Engineer: The target is a phage head-tail adaptor from a marine sediment metagenome.

Target sequence: MGISTRFLNRDVEVKRLTYSGTPKKGVFGVVATFKGYLRPLTEVQASANGFQFGQGFSLLADESADIKESDEITIEGKKYKVQGVANHDRGGLQHKRAILSLPEKQ

Starting nanobody, numbered sequentially: QVQLVESGGGLVQPGGSLRLSCAASGFILSRYAVNWYRQVPGQGLEWVTSILRDGKTVYADSVKGRFTVSRDNPKSTVSLQMNSLKPEDTGVYYCMAINPDYPDDTHWGQGTQVTVSS

Analyst: Nothing here is measured; all structures and effects on binding are model predictions.

Engineer: How does the nanobody fare with p.Asn35Ser/p.Arg53Lys?

Analyst: It ranks far lower, with no reliable pose. In CDR1, Asn35 lies against target Gly29 and hydrogen-bonds to the target's Val30 backbone, whereas CDR2's Arg53 only grazes target Asp66. Serine may be too short for that bond, but the substitutions aren't separated.

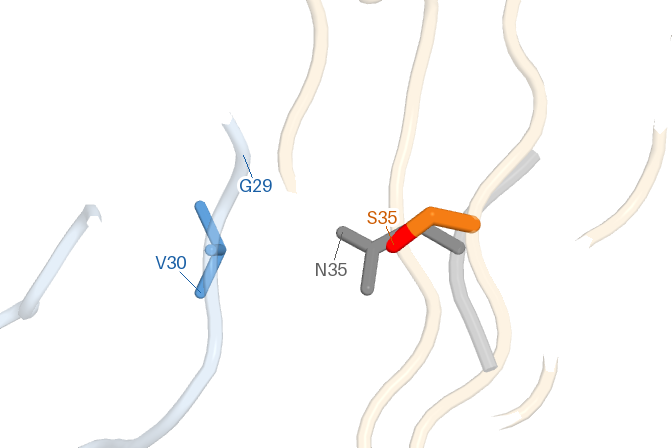
Close-up of p.Asn35Ser by target Gly29 and Val30, with the old side chain gray, the new orange and target residues blue. Throughout, dashed lines are the polar contacts of just the one model drawn; a bond that most other predictions lack is treated as absent in the text.

Engineer: What about p.Ile98Asn/p.Pro100Tyr in CDR3?

Analyst: That underperforms badly in silico and has no dependable placement. Ile98 and Pro100 both touch target Val31; Ile98 also meets target Thr18, and Pro100's backbone hydrogen-bonds to target Arg16. Polar asparagine and bulky tyrosine may disrupt this compact packing.

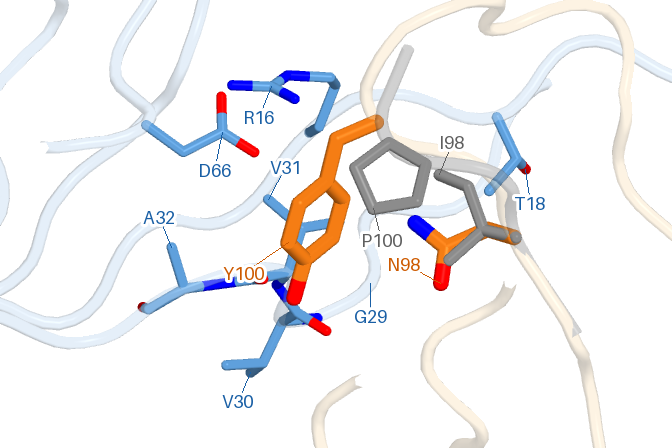
p.Ile98Asn/p.Pro100Tyr overlaid on the earlier pose, near target Arg16, Thr18 and Val31.

Engineer: And p.Lys56Val/p.Val58Asn in CDR2?

Analyst: It is far inferior by the score, and its docking is uncertain. Lys56 hydrogen-bonds to the target's Thr33 backbone, which a valine side chain cannot do. Val58, resting against target Glu13, also turns polar.

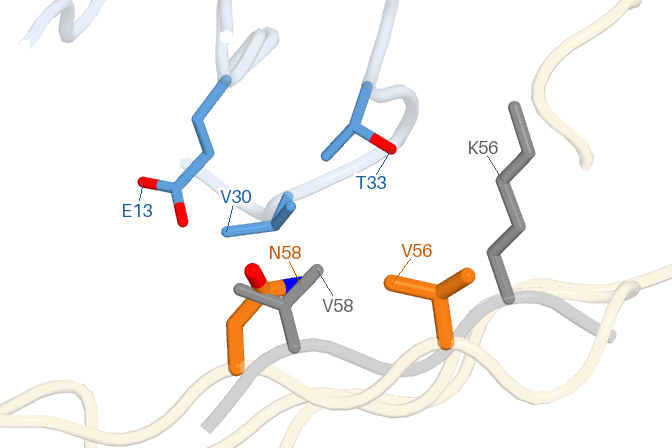
p.Lys56Val/p.Val58Asn beside target Glu13, Val30 and Thr33.

Engineer: What does p.Met96Lys/p.Thr106Ile do?

Analyst: It is expected to be a much weaker binder, with no trustworthy pose. Both original CDR3 residues contact target Thr18. Burying lysine's charge could be costly, though isoleucine may contribute too.

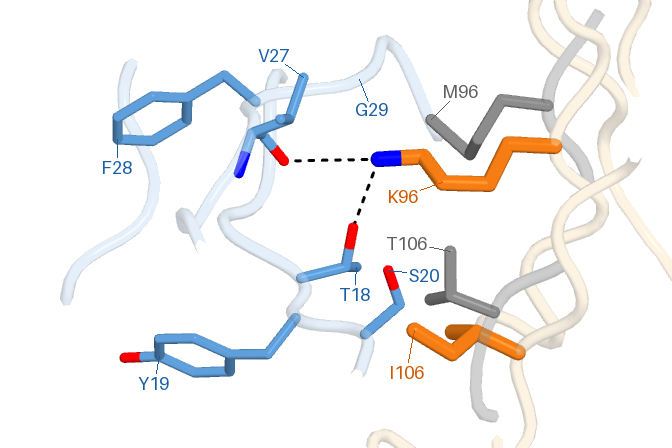
p.Met96Lys/p.Thr106Ile around target Thr18, Tyr19 and Val27.

Engineer: Does p.Val58Asn/p.Asp105Glu change the ranking?

Analyst: It ranks far lower, and the complex is unresolved. Asp105 in CDR3 has no lasting target contact and keeps its charge, so suspicion falls on replacing Val58 beside target Glu13, without proof.

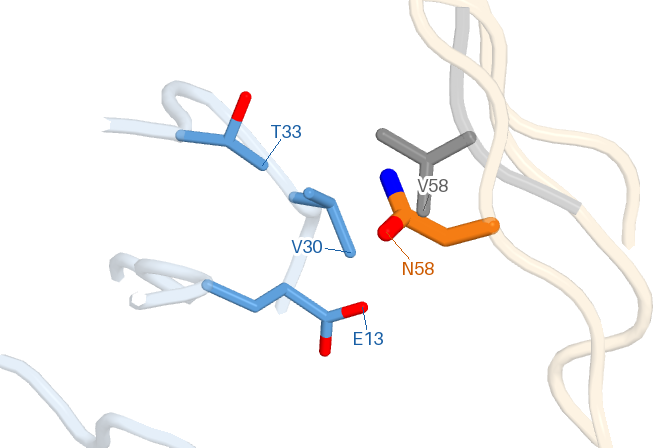
p.Val58Asn with target Glu13, Val30 and Thr33.

Engineer: How about p.Ile98Thr/p.Pro100Glu?

Analyst: By the score it is much inferior, with no credible pose. Two nonpolar side chains against target Val31 become polar or charged, which probably suits that greasy spot poorly.

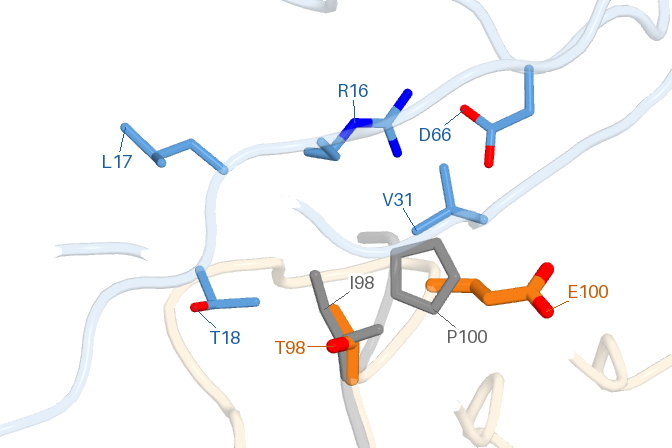
p.Ile98Thr/p.Pro100Glu superimposed on the earlier pose, near target Arg16, Thr18 and Val31.

Engineer: What comes of p.Pro100Phe/p.Asp104Thr?

Analyst: This pair underperforms heavily in silico and cannot be placed reliably. Asp104 in CDR3 only brushes target Tyr19. Phenylalanine keeps position 100 hydrophobic, but may be too large beside target Arg16 and Val31.

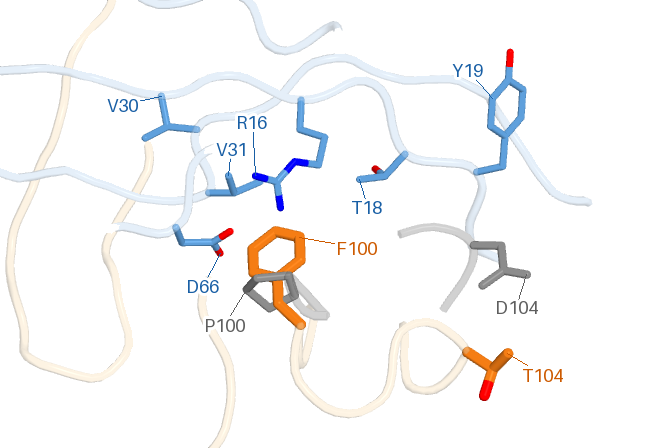
p.Pro100Phe/p.Asp104Thr by target Arg16, Tyr19 and Val31.

Engineer: And p.Pro100Gly/p.Asp104Tyr?

Analyst: A much weaker binder is expected, again with an uncertain pose. Glycine offers target Val31 no side chain and may loosen a loop that proline stiffens. Tyrosine's part is unknown.

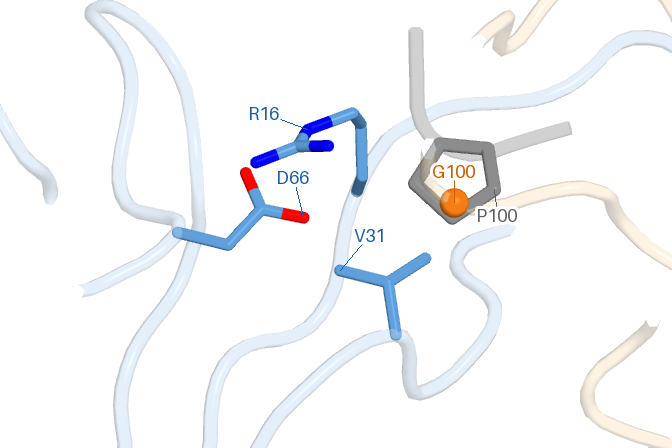
p.Pro100Gly near target Arg16, Val31 and Asp66.

Engineer: Where does p.Asn35Gln/p.Leu52Gly land?

Analyst: Far lower in the ranking, without a convincing complex. Leu52 in CDR2 covers the target strand from Val30 to Thr33, and glycine removes that side chain. Glutamine may also overshoot Asn35's backbone partner.

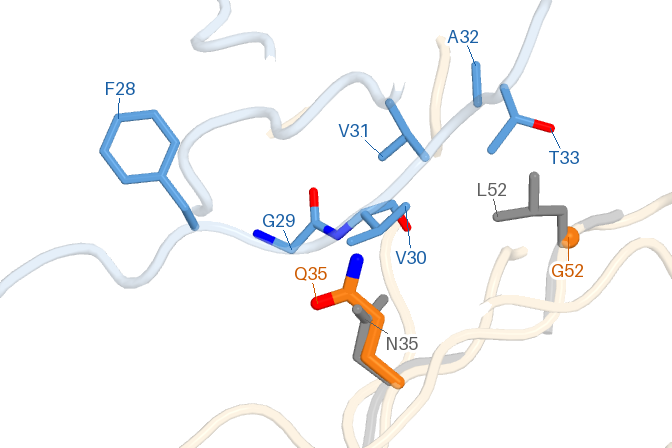
p.Asn35Gln/p.Leu52Gly laid over the earlier pose, along target Gly29 to Thr33.

Engineer: What happens with p.Ser50Asn/p.Pro103Glu?

Analyst: It is greatly inferior by the score, and no pose is dependable. CDR2's Ser50 touches target Val30, where asparagine might crowd the interface. CDR3's Pro103 leans on target Arg16; glutamate could pair with that charge, but sacrifices proline's rigidity.

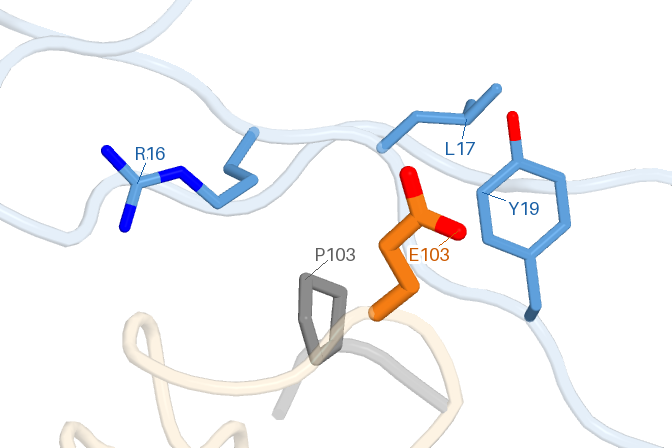
p.Pro103Glu placed on the earlier pose, by target Arg16, Leu17 and Tyr19.

Engineer: How does p.Val58Ala/p.Thr106Glu compare?

Analyst: It underperforms by a wide margin in silico, its placement unclear. Alanine shortens the side chain facing target Glu13, and glutamate brings charge to the contact with target Thr18. Either could be responsible.

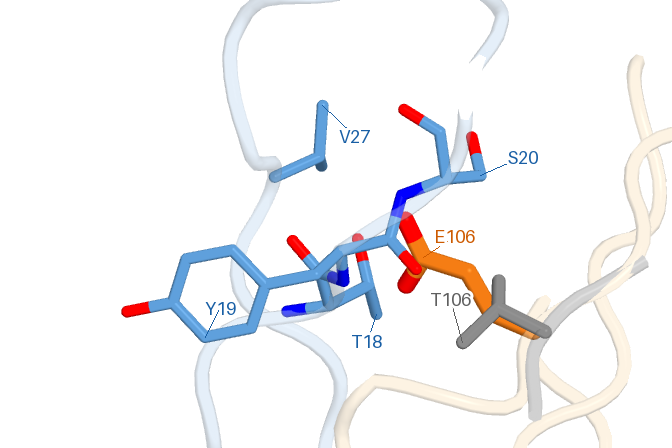
p.Thr106Glu overlaid on the earlier pose, near target Thr18, Tyr19 and Ser20.

Engineer: What about p.Ser50Gly/p.Thr106Phe?

Analyst: It outperforms the starting nanobody in silico and becomes the working design. Where Thr106 meets only target Thr18, Phe106 spans target Thr18, Tyr19 and Ser20. Gly50 hardly reaches target Val30, but Val58 now does, and framework Trp47 gains target Lys15. The broad ring and the room left by glycine may both help.

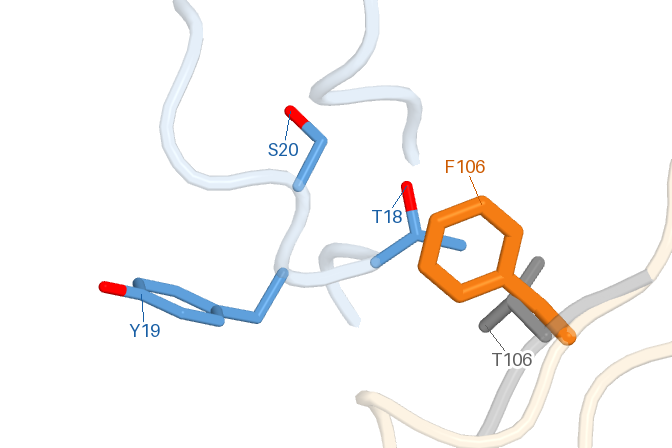
p.Thr106Phe against target Thr18, Tyr19 and Ser20.

Engineer: On that background, what does p.Leu52Ile/p.Asp104Gln give?

Analyst: It ranks higher, so both substitutions join the working design. Ile52 keeps target Val30, Val31 and Ala32 but lets go of Thr33. Gln104 rests on target Tyr19, which aspartate only skims, and the nanobody's Ala33 gains target Val31. Glutamine's longer, neutral side chain plausibly suits the ring, though the credit can't be divided.

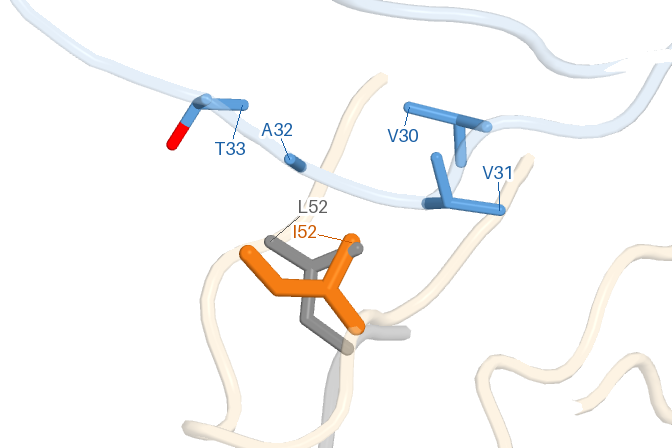
p.Leu52Ile along target Val30, Val31, Ala32 and Thr33.

Engineer: And p.Pro100Ala/p.Asp101Trp?

Analyst: That is inferior to the working design by the score. Ala100 retains the backbone bond to target Arg16 and the contact with target Val31. Trp101 removes a negative charge near target Asp66, yet only grazes target Lys68. The contacts don't explain the decline; lost proline stiffness might.

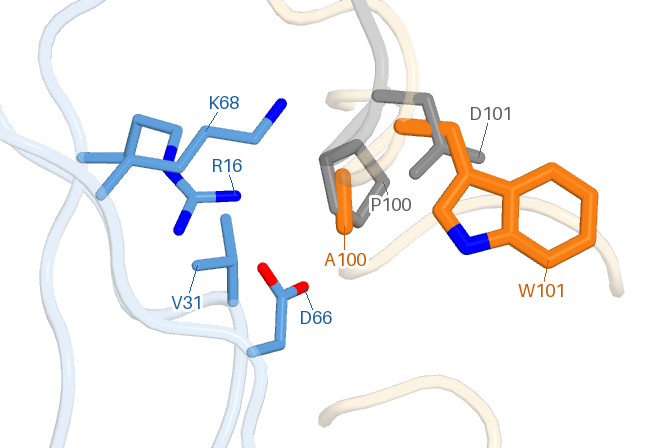
p.Pro100Ala/p.Asp101Trp with target Arg16, Val31, Asp66 and Lys68.

Engineer: How does p.Asn35Thr/p.Ile52Leu do?

Analyst: It is expected to be a far weaker binder, with no reliable pose. Leucine is compatible with docking in earlier designs, so the likelier cause is losing Asn35, which here contacts target Gly29 and Val30 and bonds to the latter's backbone.

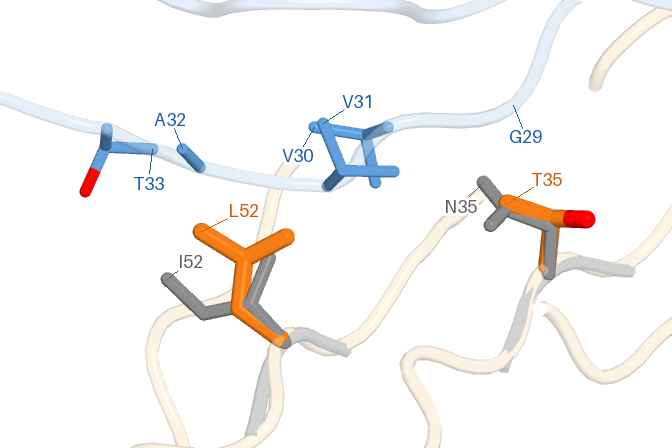
p.Asn35Thr/p.Ile52Leu superimposed on the earlier pose, along target Gly29 to Thr33.

Engineer: What is the result of p.Val58Asn/p.Gln104Asp?

Analyst: It ranks far below the working design. Asn58 keeps valine's contacts with target Glu13 and Val30, and even adds a hydrogen bond to Glu13. But Asp104 loses target Tyr19, Asn35 stops packing against target Val30, and Pro103 leaves target Arg16. The new bond apparently doesn't repay the lost packing.

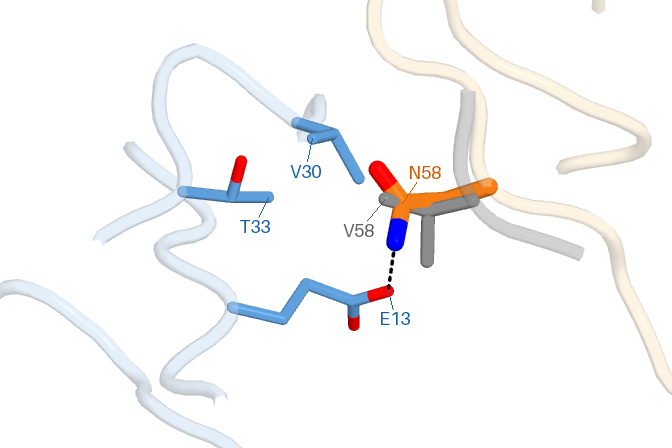
p.Val58Asn among target Glu13, Val30 and Thr33.

Engineer: And p.Ile52Arg/p.Phe106Tyr?

Analyst: It underperforms sharply in silico, and the docking is uncertain. Arginine brings a long, charged side chain to the nonpolar target Val30, Val31 and Ala32. That seems more disruptive than adding a hydroxyl to the ring over target Thr18 to Ser20, but neither is tested alone.

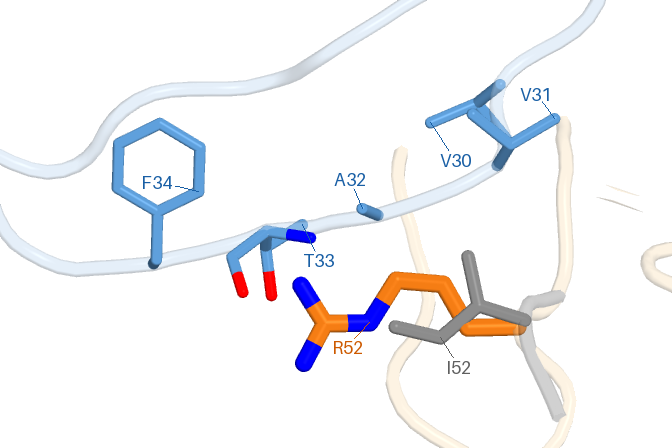
p.Ile52Arg laid over the earlier pose, beside target Val30 to Phe34.

Engineer: Which design is best overall?

Analyst: The working design, carrying p.Ser50Gly/p.Leu52Ile/p.Asp104Gln/p.Thr106Phe. It ranks far above the start, with a confidently predicted interface.

Final sequence: QVQLVESGGGLVQPGGSLRLSCAASGFILSRYAVNWYRQVPGQGLEWVTGIIRDGKTVYADSVKGRFTVSRDNPKSTVSLQMNSLKPEDTGVYYCMAINPDYPQDFHWGQGTQVTVSS

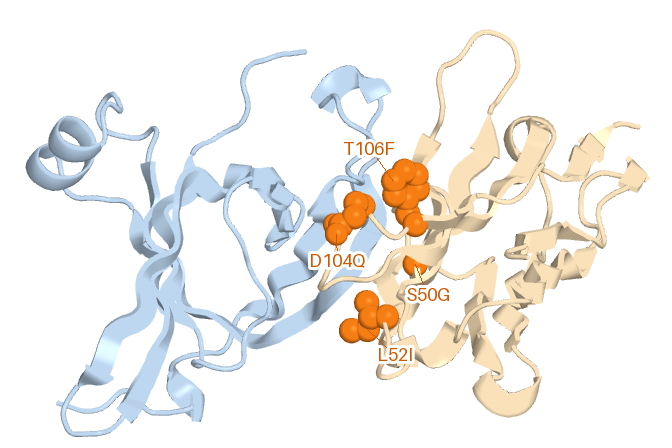
The final complex, with the target pale blue, the nanobody pale orange and side chains differing from the start as orange spheres.

Engineer: What does this target want from a binder?

Analyst: The predictions favor covering two stretches. Along target Val27 to Ala32, the nanobody's Asn35 and Tyr37 hydrogen-bond to the backbone of target Val30 and Phe28, respectively. Framework Leu45 and Trp108 cover target Val27, while Trp47, Ile52, Val58 and Ile98 supply hydrophobic packing around target Val30 and Val31, with tiny Gly50 alongside.

Along target Arg16 to Ser20, they favor Met96 and Ile98 against Thr18, prolines at 100 and 103 making backbone hydrogen bonds, neutral Gln104 against Tyr19, and aromatic Phe106 across Thr18 to Ser20.

They argue against replacing Asn35, Val58 or Pro100, stripping the side chain at 52, or putting polar or charged groups at 52, 96 and 98. Every round pairs two substitutions, however, so these single-position preferences remain inferences.